The site on this hemerythrin-like domain-containing protein from Methylomonas poses a problem of mixed chemistry. Its helices display nonpolar and aromatic side chains among amides, hydroxyls and charges, so a binder has to cover greasy surface while leaving the polar groups either in water or with a hydrogen-bonding partner. All structures and effects on binding described here are computed predictions, with no laboratory measurement behind them.

The target sequence is: MSEFIWQDDYKIGHATVDAQHRQLFDLANRIVEADSSETLTHLFALFYQHIRGHFEAEEQLMKHHGYPGYAQHVATHNQMLDRLNDISQTIYHRQWQPADIKVFVSQWVLVHILEEDKLLGEYLKNLPAEATSI

The starting design, a minibinder of 69 residues, is: SEEARQRERLRPYLFFVAEVISSQPVYKKIVSPETRQRLDALVAAVRAGDDDALPELYEVSDAILNQLQ

In silico complex, binder last:
Amino acid sequence: MSEFIWQDDYKIGHATVDAQHRQLFDLANRIVEADSSETLTHLFALFYQHIRGHFEAEEQLMKHHGYPGYAQHVATHNQMLDRLNDISQTIYHRQWQPADIKVFVSQWVLVHILEEDKLLGEYLKNLPAEATSI
Amino acid sequence: SEEARQRERLRPYLFFVAEVISSQPVYKKIVSPETRQRLDALVAAVRAGDDDALPELYEVSDAILNQLQ
């Protein structure tokens, strides 16, 4: 059974963001299931690339709609990037443990989705219908 | 500034990715010698403090990673 099971109640109600969040779970499961250092290192590079692209897209969405929580949301993204940079150093020095990704996903990714991205989703839902279509 | 802090976070990421691309055998088969030379030059420029090289280093690295998606 996969370590991280995507659940519909993780959705924030924005199709592109929800798809990107689901892809994070898929990549994280592939990392936890990796059976070689080479595969782990490559998958982590893809995971990190995906997270950076996702954060950029989410931040543009927040700016576009004037989201009042923008500054706090960006601060959380930056803390997560700092954590990913720390993890990349352990991989670079071959001291990586699968637990590092398990902790990152359970303590940072999922908590961020349920507490901060959900608030963004509620904000977008309450905008005038024309604004939310973009 | 917020832009300077973002560049500080971006550099370690790009150095990690460049190291992955240069060290993993799978990338030798998909990265042309010309692209590898350009990647190495961009990394050297950023290490020397030329932050104007950061956008192209990001684009080149991103394109290479996307080939293995």
């Amino acid at each position: 059974m996969s370590e991280f099971i995507w659940q519909d109640d993780y959705k924030i109600g924005h199709a592109t963001v929800d798809a990107q969040h689901r892809q994070l779970f898929d990549l994280a499961n592939r990392i936890v299931e990796a059976d070689s250092s080479e595969t782990l290192t490559h998958l982590f590079a893809l995971f990190y690339q995906h997270i950076r692209g996702h954060f950029e897209a989410e931040e543009q969405l927040m700016k576009h709609h004037g989201y009042p929580g923008y500054a706090q949301h960006v601060a959380t993204h930056n803390q997560m990037l700092d954590r990913l940079n720390d993890i990349s150093q352990t991989i670079y020095h071959r001291q990586w443990q699968p637990a590092d990704i398990k902790v990152f996903v359970s303590q940072w990714v999922l908590v961020h989705i349920l507490e901060e991205d959900k608030l963004l989703g509620e904000y977008l839902k309450n905008l005038p219908a024309e604004a939310t279509s973009i | 500034s917020e832009e300077a802090r973002q560049r500080e976070r971006l550099r370690p990421y790009l150095f990690f990715v460049a190291e992955v691309i240069s060290s993993q055998p799978v990338y030798k088969k998909i990265v042309s010698p010309e692209t590898r030379q350009r990647l190495d030059a961009l990394v050297a420029a950023v290490r020397a403090g030329d932050d104007d090289a950061l956008p192209e280093l990001y684009e080149v690295s991103d394109a290479i990673l996307n080939q293995l998606q």

At the start, the binder's first helix sets Arg9 against the target's Asp82, Tyr13 against Tyr48, Gln49 and Arg52, and Phe16 against Phe44, Ala45, Ser88 and Ile91. Its fourth helix gathers Asp62, Leu65 and Asn66 around the target's Gln49. Every replacement is in the binder, and each variant is made from and compared with the baseline, the best design so far.

What comes of changing isoleucine 30 to valine, in the second helix? The variant ranks better and becomes the baseline. Neither side chain keeps a steady contact with the target. Elsewhere, the backbone of binder Arg9 gains a hydrogen bond to target Arg52, while binder Gln69 loses one to target Gln49. These contacts do not clearly explain the improvement.

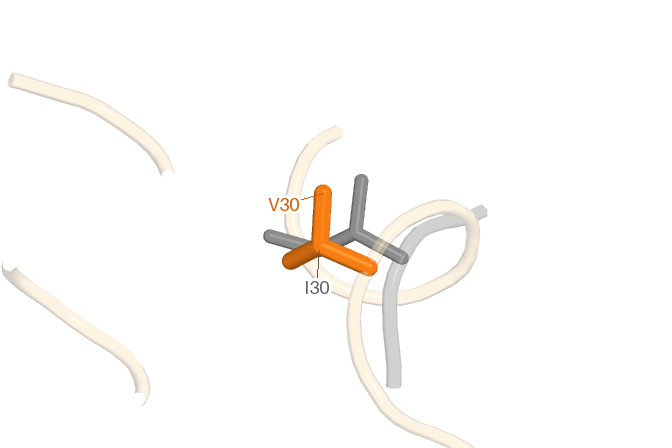
Isoleucine 30 to valine, with the old side chain gray and the new one orange; target residues, blue in close-ups, are too distant to appear here. Only one of the repeated predictions is pictured each time, with dashes for its possible hydrogen bonds; a bond that most other predictions lack is treated as absent in the text.

How does the fourth helix take the change of leucine 65 to histidine? This variant ranks far worse. The leucine rests against target Leu46 and Gln49, whereas with histidine the binder cannot be placed reliably. A polar ring is probably a poor substitute for a branched hydrocarbon beside the target's leucine.

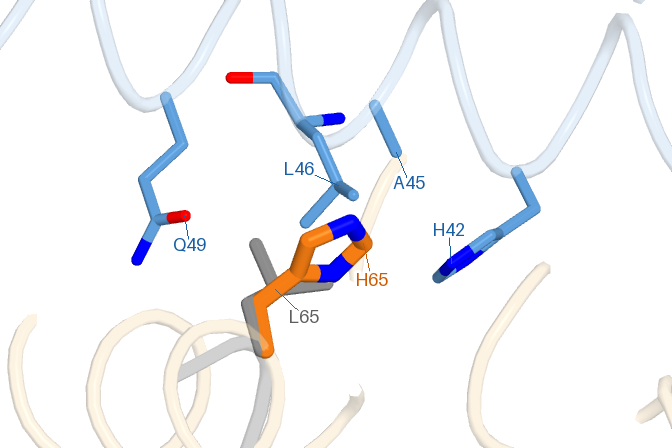
Leucine 65 to histidine, overlaid on the earlier design's pose, with target His42, Ala45, Leu46 and Gln49.

What does valine 20 to tyrosine do in the first helix? The design ranks far worse. Valine touches target Thr41 and Ala45; tyrosine keeps Thr41 and reaches His42, to which it also hydrogen-bonds. However, binder Tyr13 loses its packing against target Gln49 and Arg52. The large ring may shift the helix, costing more than the new bond returns.

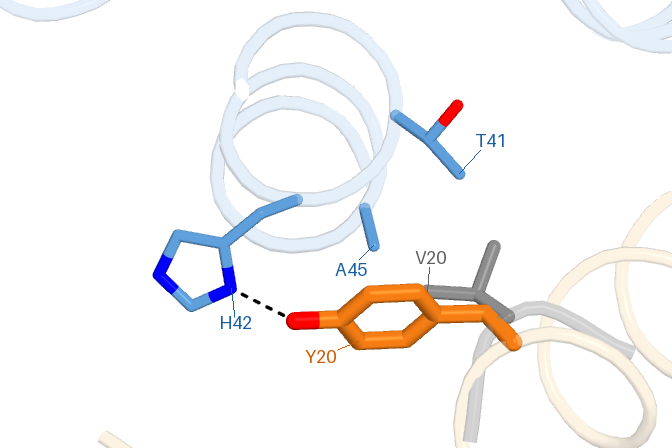
Valine 20 to tyrosine, beside target Thr41, His42 and Ala45.

What if leucine 10 to glutamine, in the first helix, comes with aspartate 62 to glutamine, in the fourth? Together they rank far worse. Position 10 only grazes target Arg52 either way, and Gln62 keeps the aspartate's hydrogen bonds to target Gln49 while adding packing. Binder Tyr13 loses contact with that same glutamine, and the backbone bond from binder Arg9 to target Arg52 disappears. Neither replacement can be blamed separately.

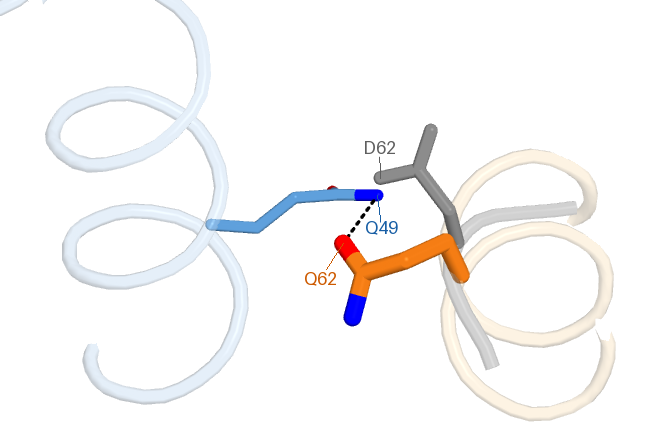
Aspartate 62 to glutamine, with target Gln49.

How does leucine 65 to tryptophan fare? It ranks far worse than the baseline. In place of the leucine's fit against target Leu46 and Gln49, the prediction offers no trustworthy arrangement of the complex. Tryptophan has ample nonpolar surface, which suggests that size and shape matter here as well as greasiness.

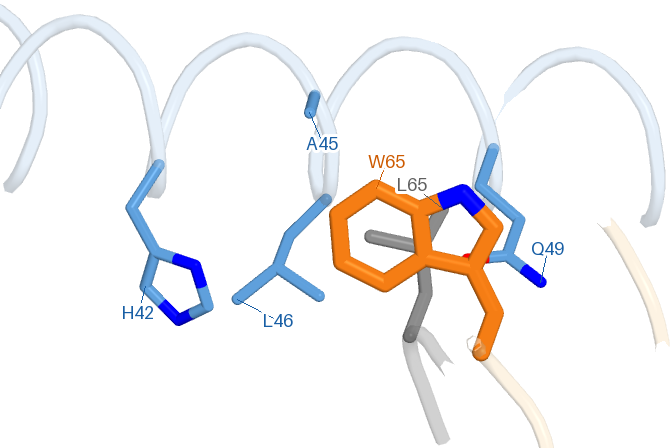
Leucine 65 to tryptophan, near target His42, Ala45, Leu46 and Gln49.

In the loop after the first helix, what follows from glutamine 24 to asparagine? The variant ranks better, and the replacement is carried forward. Glutamine simply lies against target Glu38. Asparagine keeps that contact and adds hydrogen bonds to the backbone of Glu38 and to target Thr41. Being a methylene shorter, it seems to hold the same amide at a more suitable distance, with less flexibility to give up.

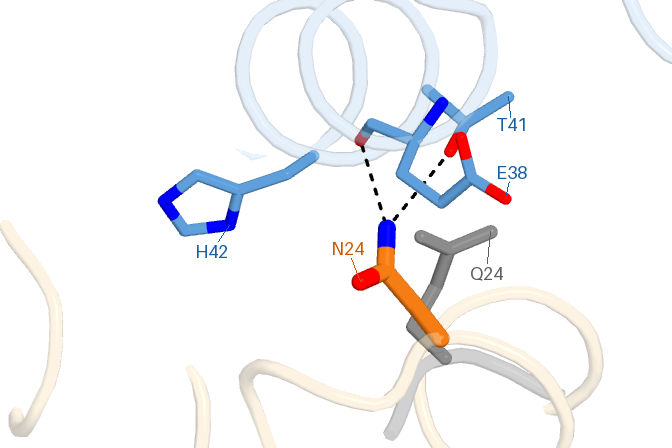
Glutamine 24 to asparagine, with target Glu38, Thr41 and His42.

Where does valine 20 to phenylalanine leave the design? It ranks far worse. Valine touches target Thr41 in this baseline, and the ring extends to His42 as well. Some packing appears elsewhere, but binder Tyr13 parts from target Arg52, binder Glu19 parts from target Tyr92, and Asn24 loses its bond to the target backbone. Since tyrosine fares similarly, ring bulk is a likelier cause than the hydroxyl.

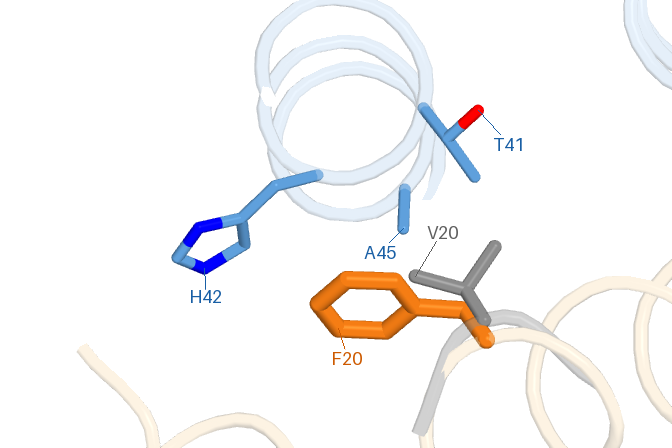
Valine 20 to phenylalanine, beside target Thr41, His42 and Ala45.

What is the effect of leucine 65 to tyrosine? The result ranks far worse. Tyrosine meets target Leu46 and Gln49 just as leucine does, yet binder Asp62 loses its backbone bond to Gln49, and packing against target Glu38 and Tyr92 is lost farther away. Despite new contacts to Gln49 from binder Val17 and Ser61, accommodating a ring appears to unsettle the wider interface.

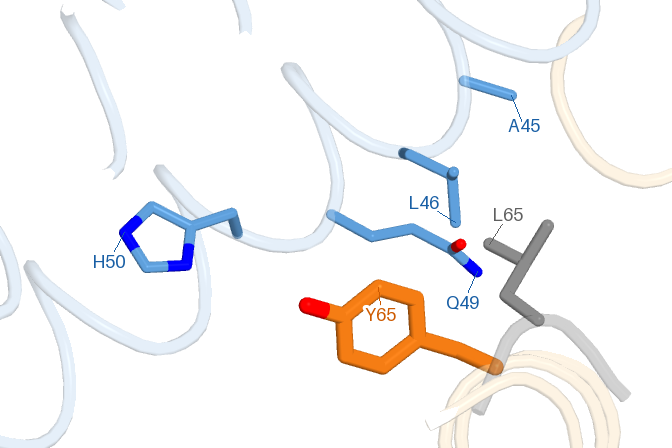
Leucine 65 to tyrosine, with target Ala45, Leu46, Gln49 and His50.

How does the first helix respond to valine 17 to leucine? This variant ranks far worse. Valine has no lasting target contact, and leucine only brushes target Ala45. Meanwhile binder Phe16 loses Ala45, and binder Tyr13 loses target Gln49 and Arg52. The longer side chain may crowd these aromatic neighbours out of position.

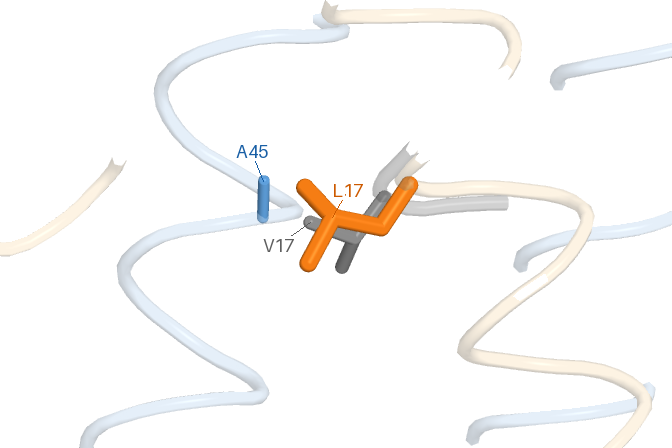
Valine 17 to leucine, near target Ala45.

What happens when tyrosine 13 to phenylalanine is paired with aspartate 62 to glutamate? The pair ranks worse. Without its hydroxyl, the ring still lies against target Tyr48, Gln49 and Arg52. The longer acid keeps a side-chain hydrogen bond to Gln49 and adds packing, but loses the backbone bond. Binder Arg9 also loses its backbone bond to target Asn85. Either conservative replacement, or both, could be responsible.

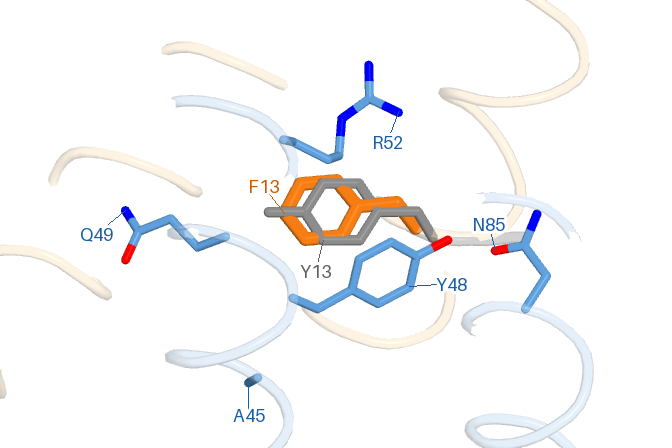
Tyrosine 13 to phenylalanine, among target Tyr48, Gln49 and Arg52.

What about phenylalanine 16 to glutamine, together with glutamine 69 to threonine at the binder's tail? The variant ranks far worse, and no dependable pose emerges. In the baseline, Phe16 covers target Phe44, Ala45, Ser88 and Ile91, while Gln69 scarcely reaches target Leu46. Putting an amide on that largely nonpolar patch is a plausible cause, though this variant does not isolate it.

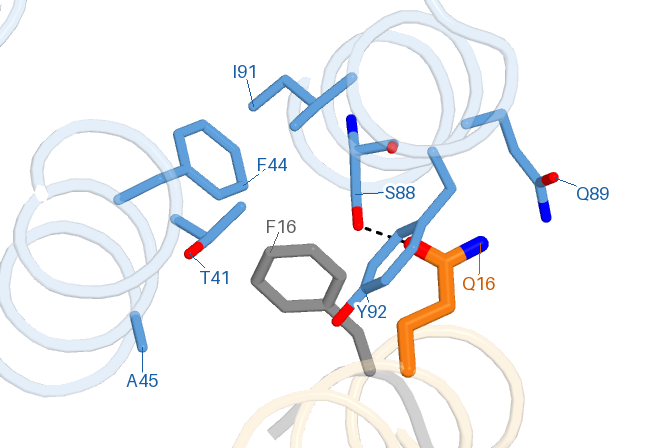
Phenylalanine 16 to glutamine, facing target Phe44, Ala45, Ser88 and Ile91.

How does arginine 9 to tyrosine compare? It ranks about the same, so the baseline stays. Arginine forms a salt bridge with target Asp82 and has hydrogen bonds to Asn78 and Asn85. Tyrosine gives these up, lying against target Asn78, Leu81 and Asp82 and bonding through its backbone to Arg52. That packing, with a new salt bridge from binder Glu2 to target Lys63, may offset the losses.

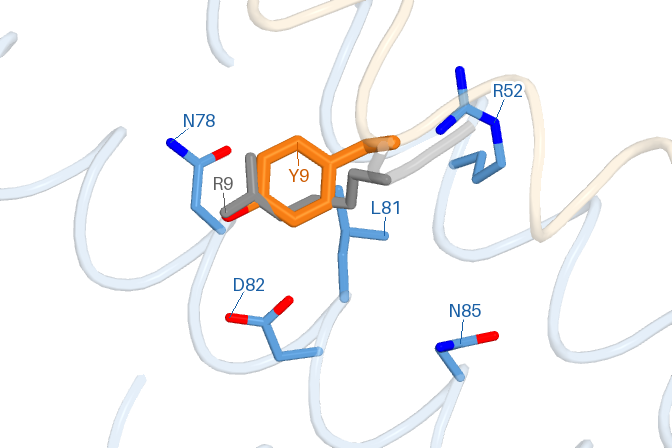
Arginine 9 to tyrosine, with target Arg52, Asn78, Leu81, Asp82 and Asn85.

What do proline 12 to methionine, in the first helix, and valine 26 to leucine, in the second, do together? They rank better, and both enter the baseline. Methionine keeps the proline's contact with target Asn85 and extends to Gln89; leucine keeps the valine's contact with target His42 and extends to Glu38. Binder Glu19 gains a salt bridge to target Arg94, although binder Arg9 loses hydrogen bonds. Wider coverage may help, as may removing a proline from a helix, but the credit cannot be divided.

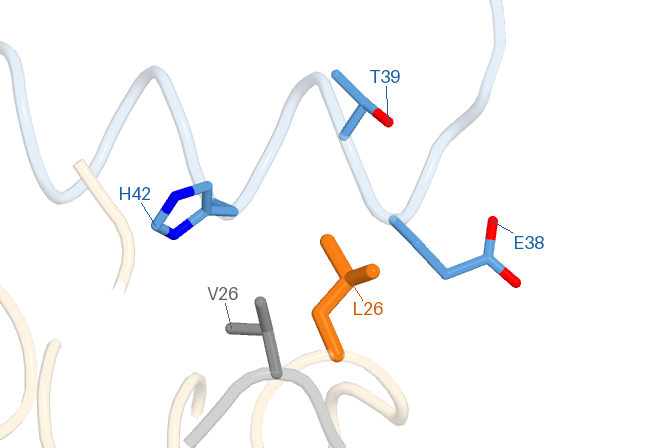
Valine 26 to leucine, beside target Glu38, Thr39 and His42.

And phenylalanine 16 to tyrosine, combined with asparagine 66 to threonine in the fourth helix? The variant ranks about level with the baseline and is not kept. Tyrosine preserves the ring's contacts and adds a hydrogen bond to the backbone of target Thr41, while threonine bonds to target Gln49 as asparagine does. Elsewhere, gains such as a bond to target Glu56 accompany losses such as the Arg94 salt bridge. The pair seems tolerated because each residue still does its predecessor's job.

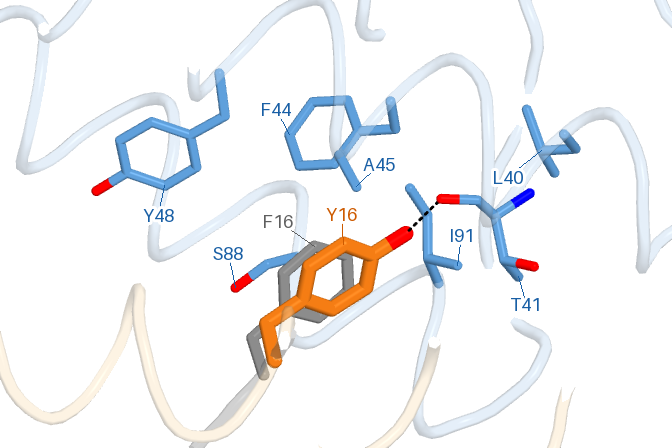
Phenylalanine 16 to tyrosine, with target Thr41, Phe44, Ala45, Ser88 and Ile91.

What results from methionine 12 to glutamine? The ranking is essentially unchanged, and methionine stays. Glutamine gives up contact with target Gln89 but remains against Asn85 and hydrogen-bonds to it. This amide-rich part of the target apparently accepts either a flexible nonpolar side chain or a polar partner.

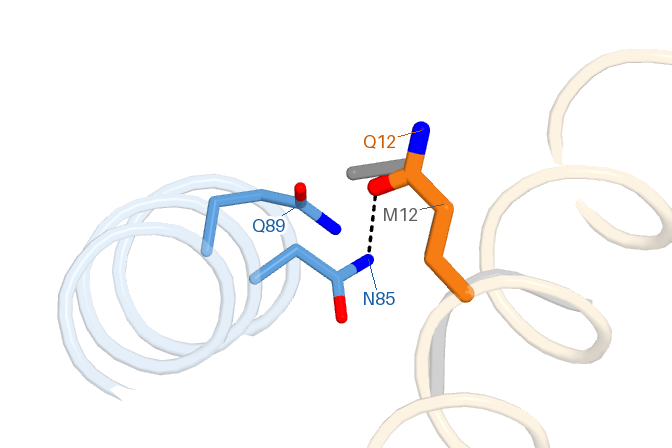
Methionine 12 to glutamine, near target Asn85 and Gln89.

How does the design take phenylalanine 16 to alanine? It ranks worse. The ring's packing against target Phe44, Ala45 and Ile91 vanishes, leaving only a faint touch on Ser88, and the salt bridge to target Arg94 is lost too. As a lone replacement, this supports the inference that covering the nonpolar patch contributes to predicted binding.

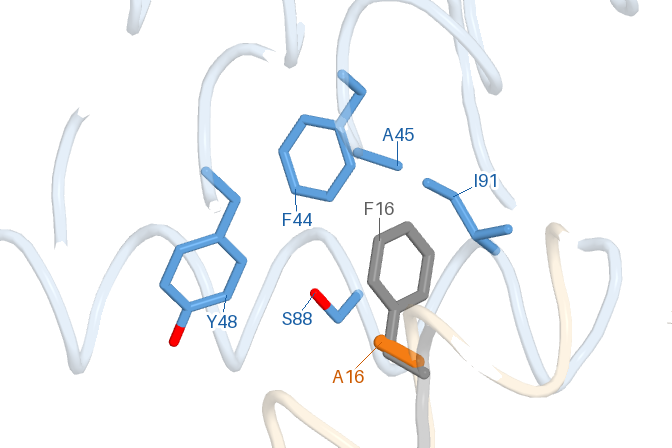
Phenylalanine 16 to alanine, facing target Phe44, Ala45, Ser88 and Ile91.

What comes of glutamine 6 to methionine with tyrosine 13 to threonine, both in the first helix? This combination ranks far worse. Methionine loses the glutamine's hydrogen bond to target Asn78 and finds no stable partner. Threonine still touches target Tyr48 and Arg52 but misses Gln49, which also loses its bond from binder Asn66. The missing amide, the missing ring and threonine's weaker preference for helices could each contribute.

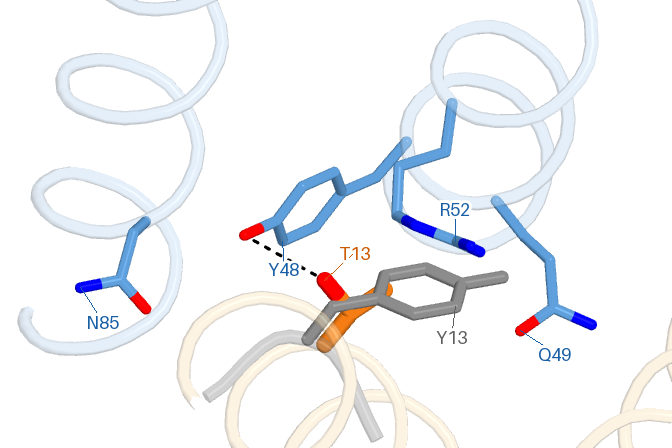
Tyrosine 13 to threonine, among target Tyr48, Gln49, Arg52 and Asn85.

How do arginine 9 to asparagine and tyrosine 13 to tryptophan fare as a pair? They rank far worse. Asparagine trades the salt bridge with target Asp82 for hydrogen bonds to Asp82 and Asn85, and tryptophan meets the same target residues as tyrosine. Binder Gln6 loses its hydrogen bond to target Asn78, and binder Glu19 its salt bridge to target Arg94. Lost charge pairing or the larger ring may be the cause, but the two are not separated.

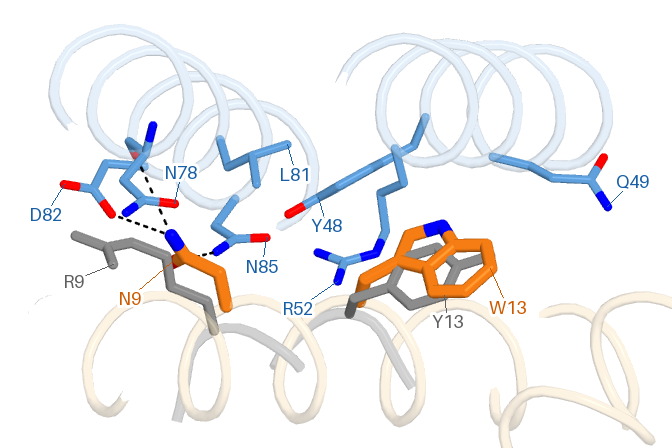
Arginine 9 to asparagine and tyrosine 13 to tryptophan, with target Tyr48, Gln49, Arg52, Asp82 and Asn85.

The best design overall carries isoleucine 30 to valine, glutamine 24 to asparagine, proline 12 to methionine and valine 26 to leucine. It ranks far better than the start, and its interface is predicted with confidence.

Its sequence is: SEEARQRERLRMYLFFVAEVISSNPLYKKVVSPETRQRLDALVAAVRAGDDDALPELYEVSDAILNQLQ

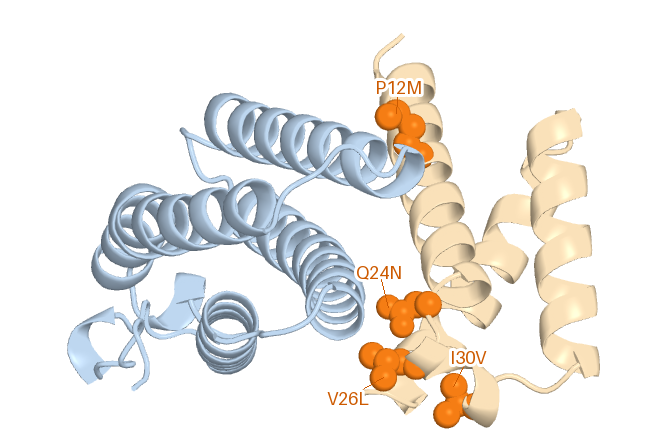
The whole final complex, with the target pale blue, the binder pale orange and the side chains that differ from the start as orange spheres.

Against this target, the predictions favor a packed centre with well-placed polar groups around it. Binder position 16 wants an aromatic ring over target Phe44, Ala45 and Ile91, and position 65 prefers leucine against target Leu46 and Gln49. Tyrosine is the best-supported choice at position 13, although every alternative comes with a second replacement. Binder Asp62 and Asn66 supply hydrogen bonds to target Gln49.

Toward the edges, the predictions favor the short amide of asparagine at binder position 24, bonding to target Glu38 and Thr41, and the pairing of leucine at 26 with methionine or glutamine at 12. Position 9 accepts arginine or tyrosine, and valine is preferred to isoleucine at 30 without a steady target contact. The things to avoid are rings at binder positions 20 and 65, leucine at 17, and loss of the ring at 16. A larger side chain that gains a local contact can still weaken predicted binding, apparently by disturbing the fit elsewhere.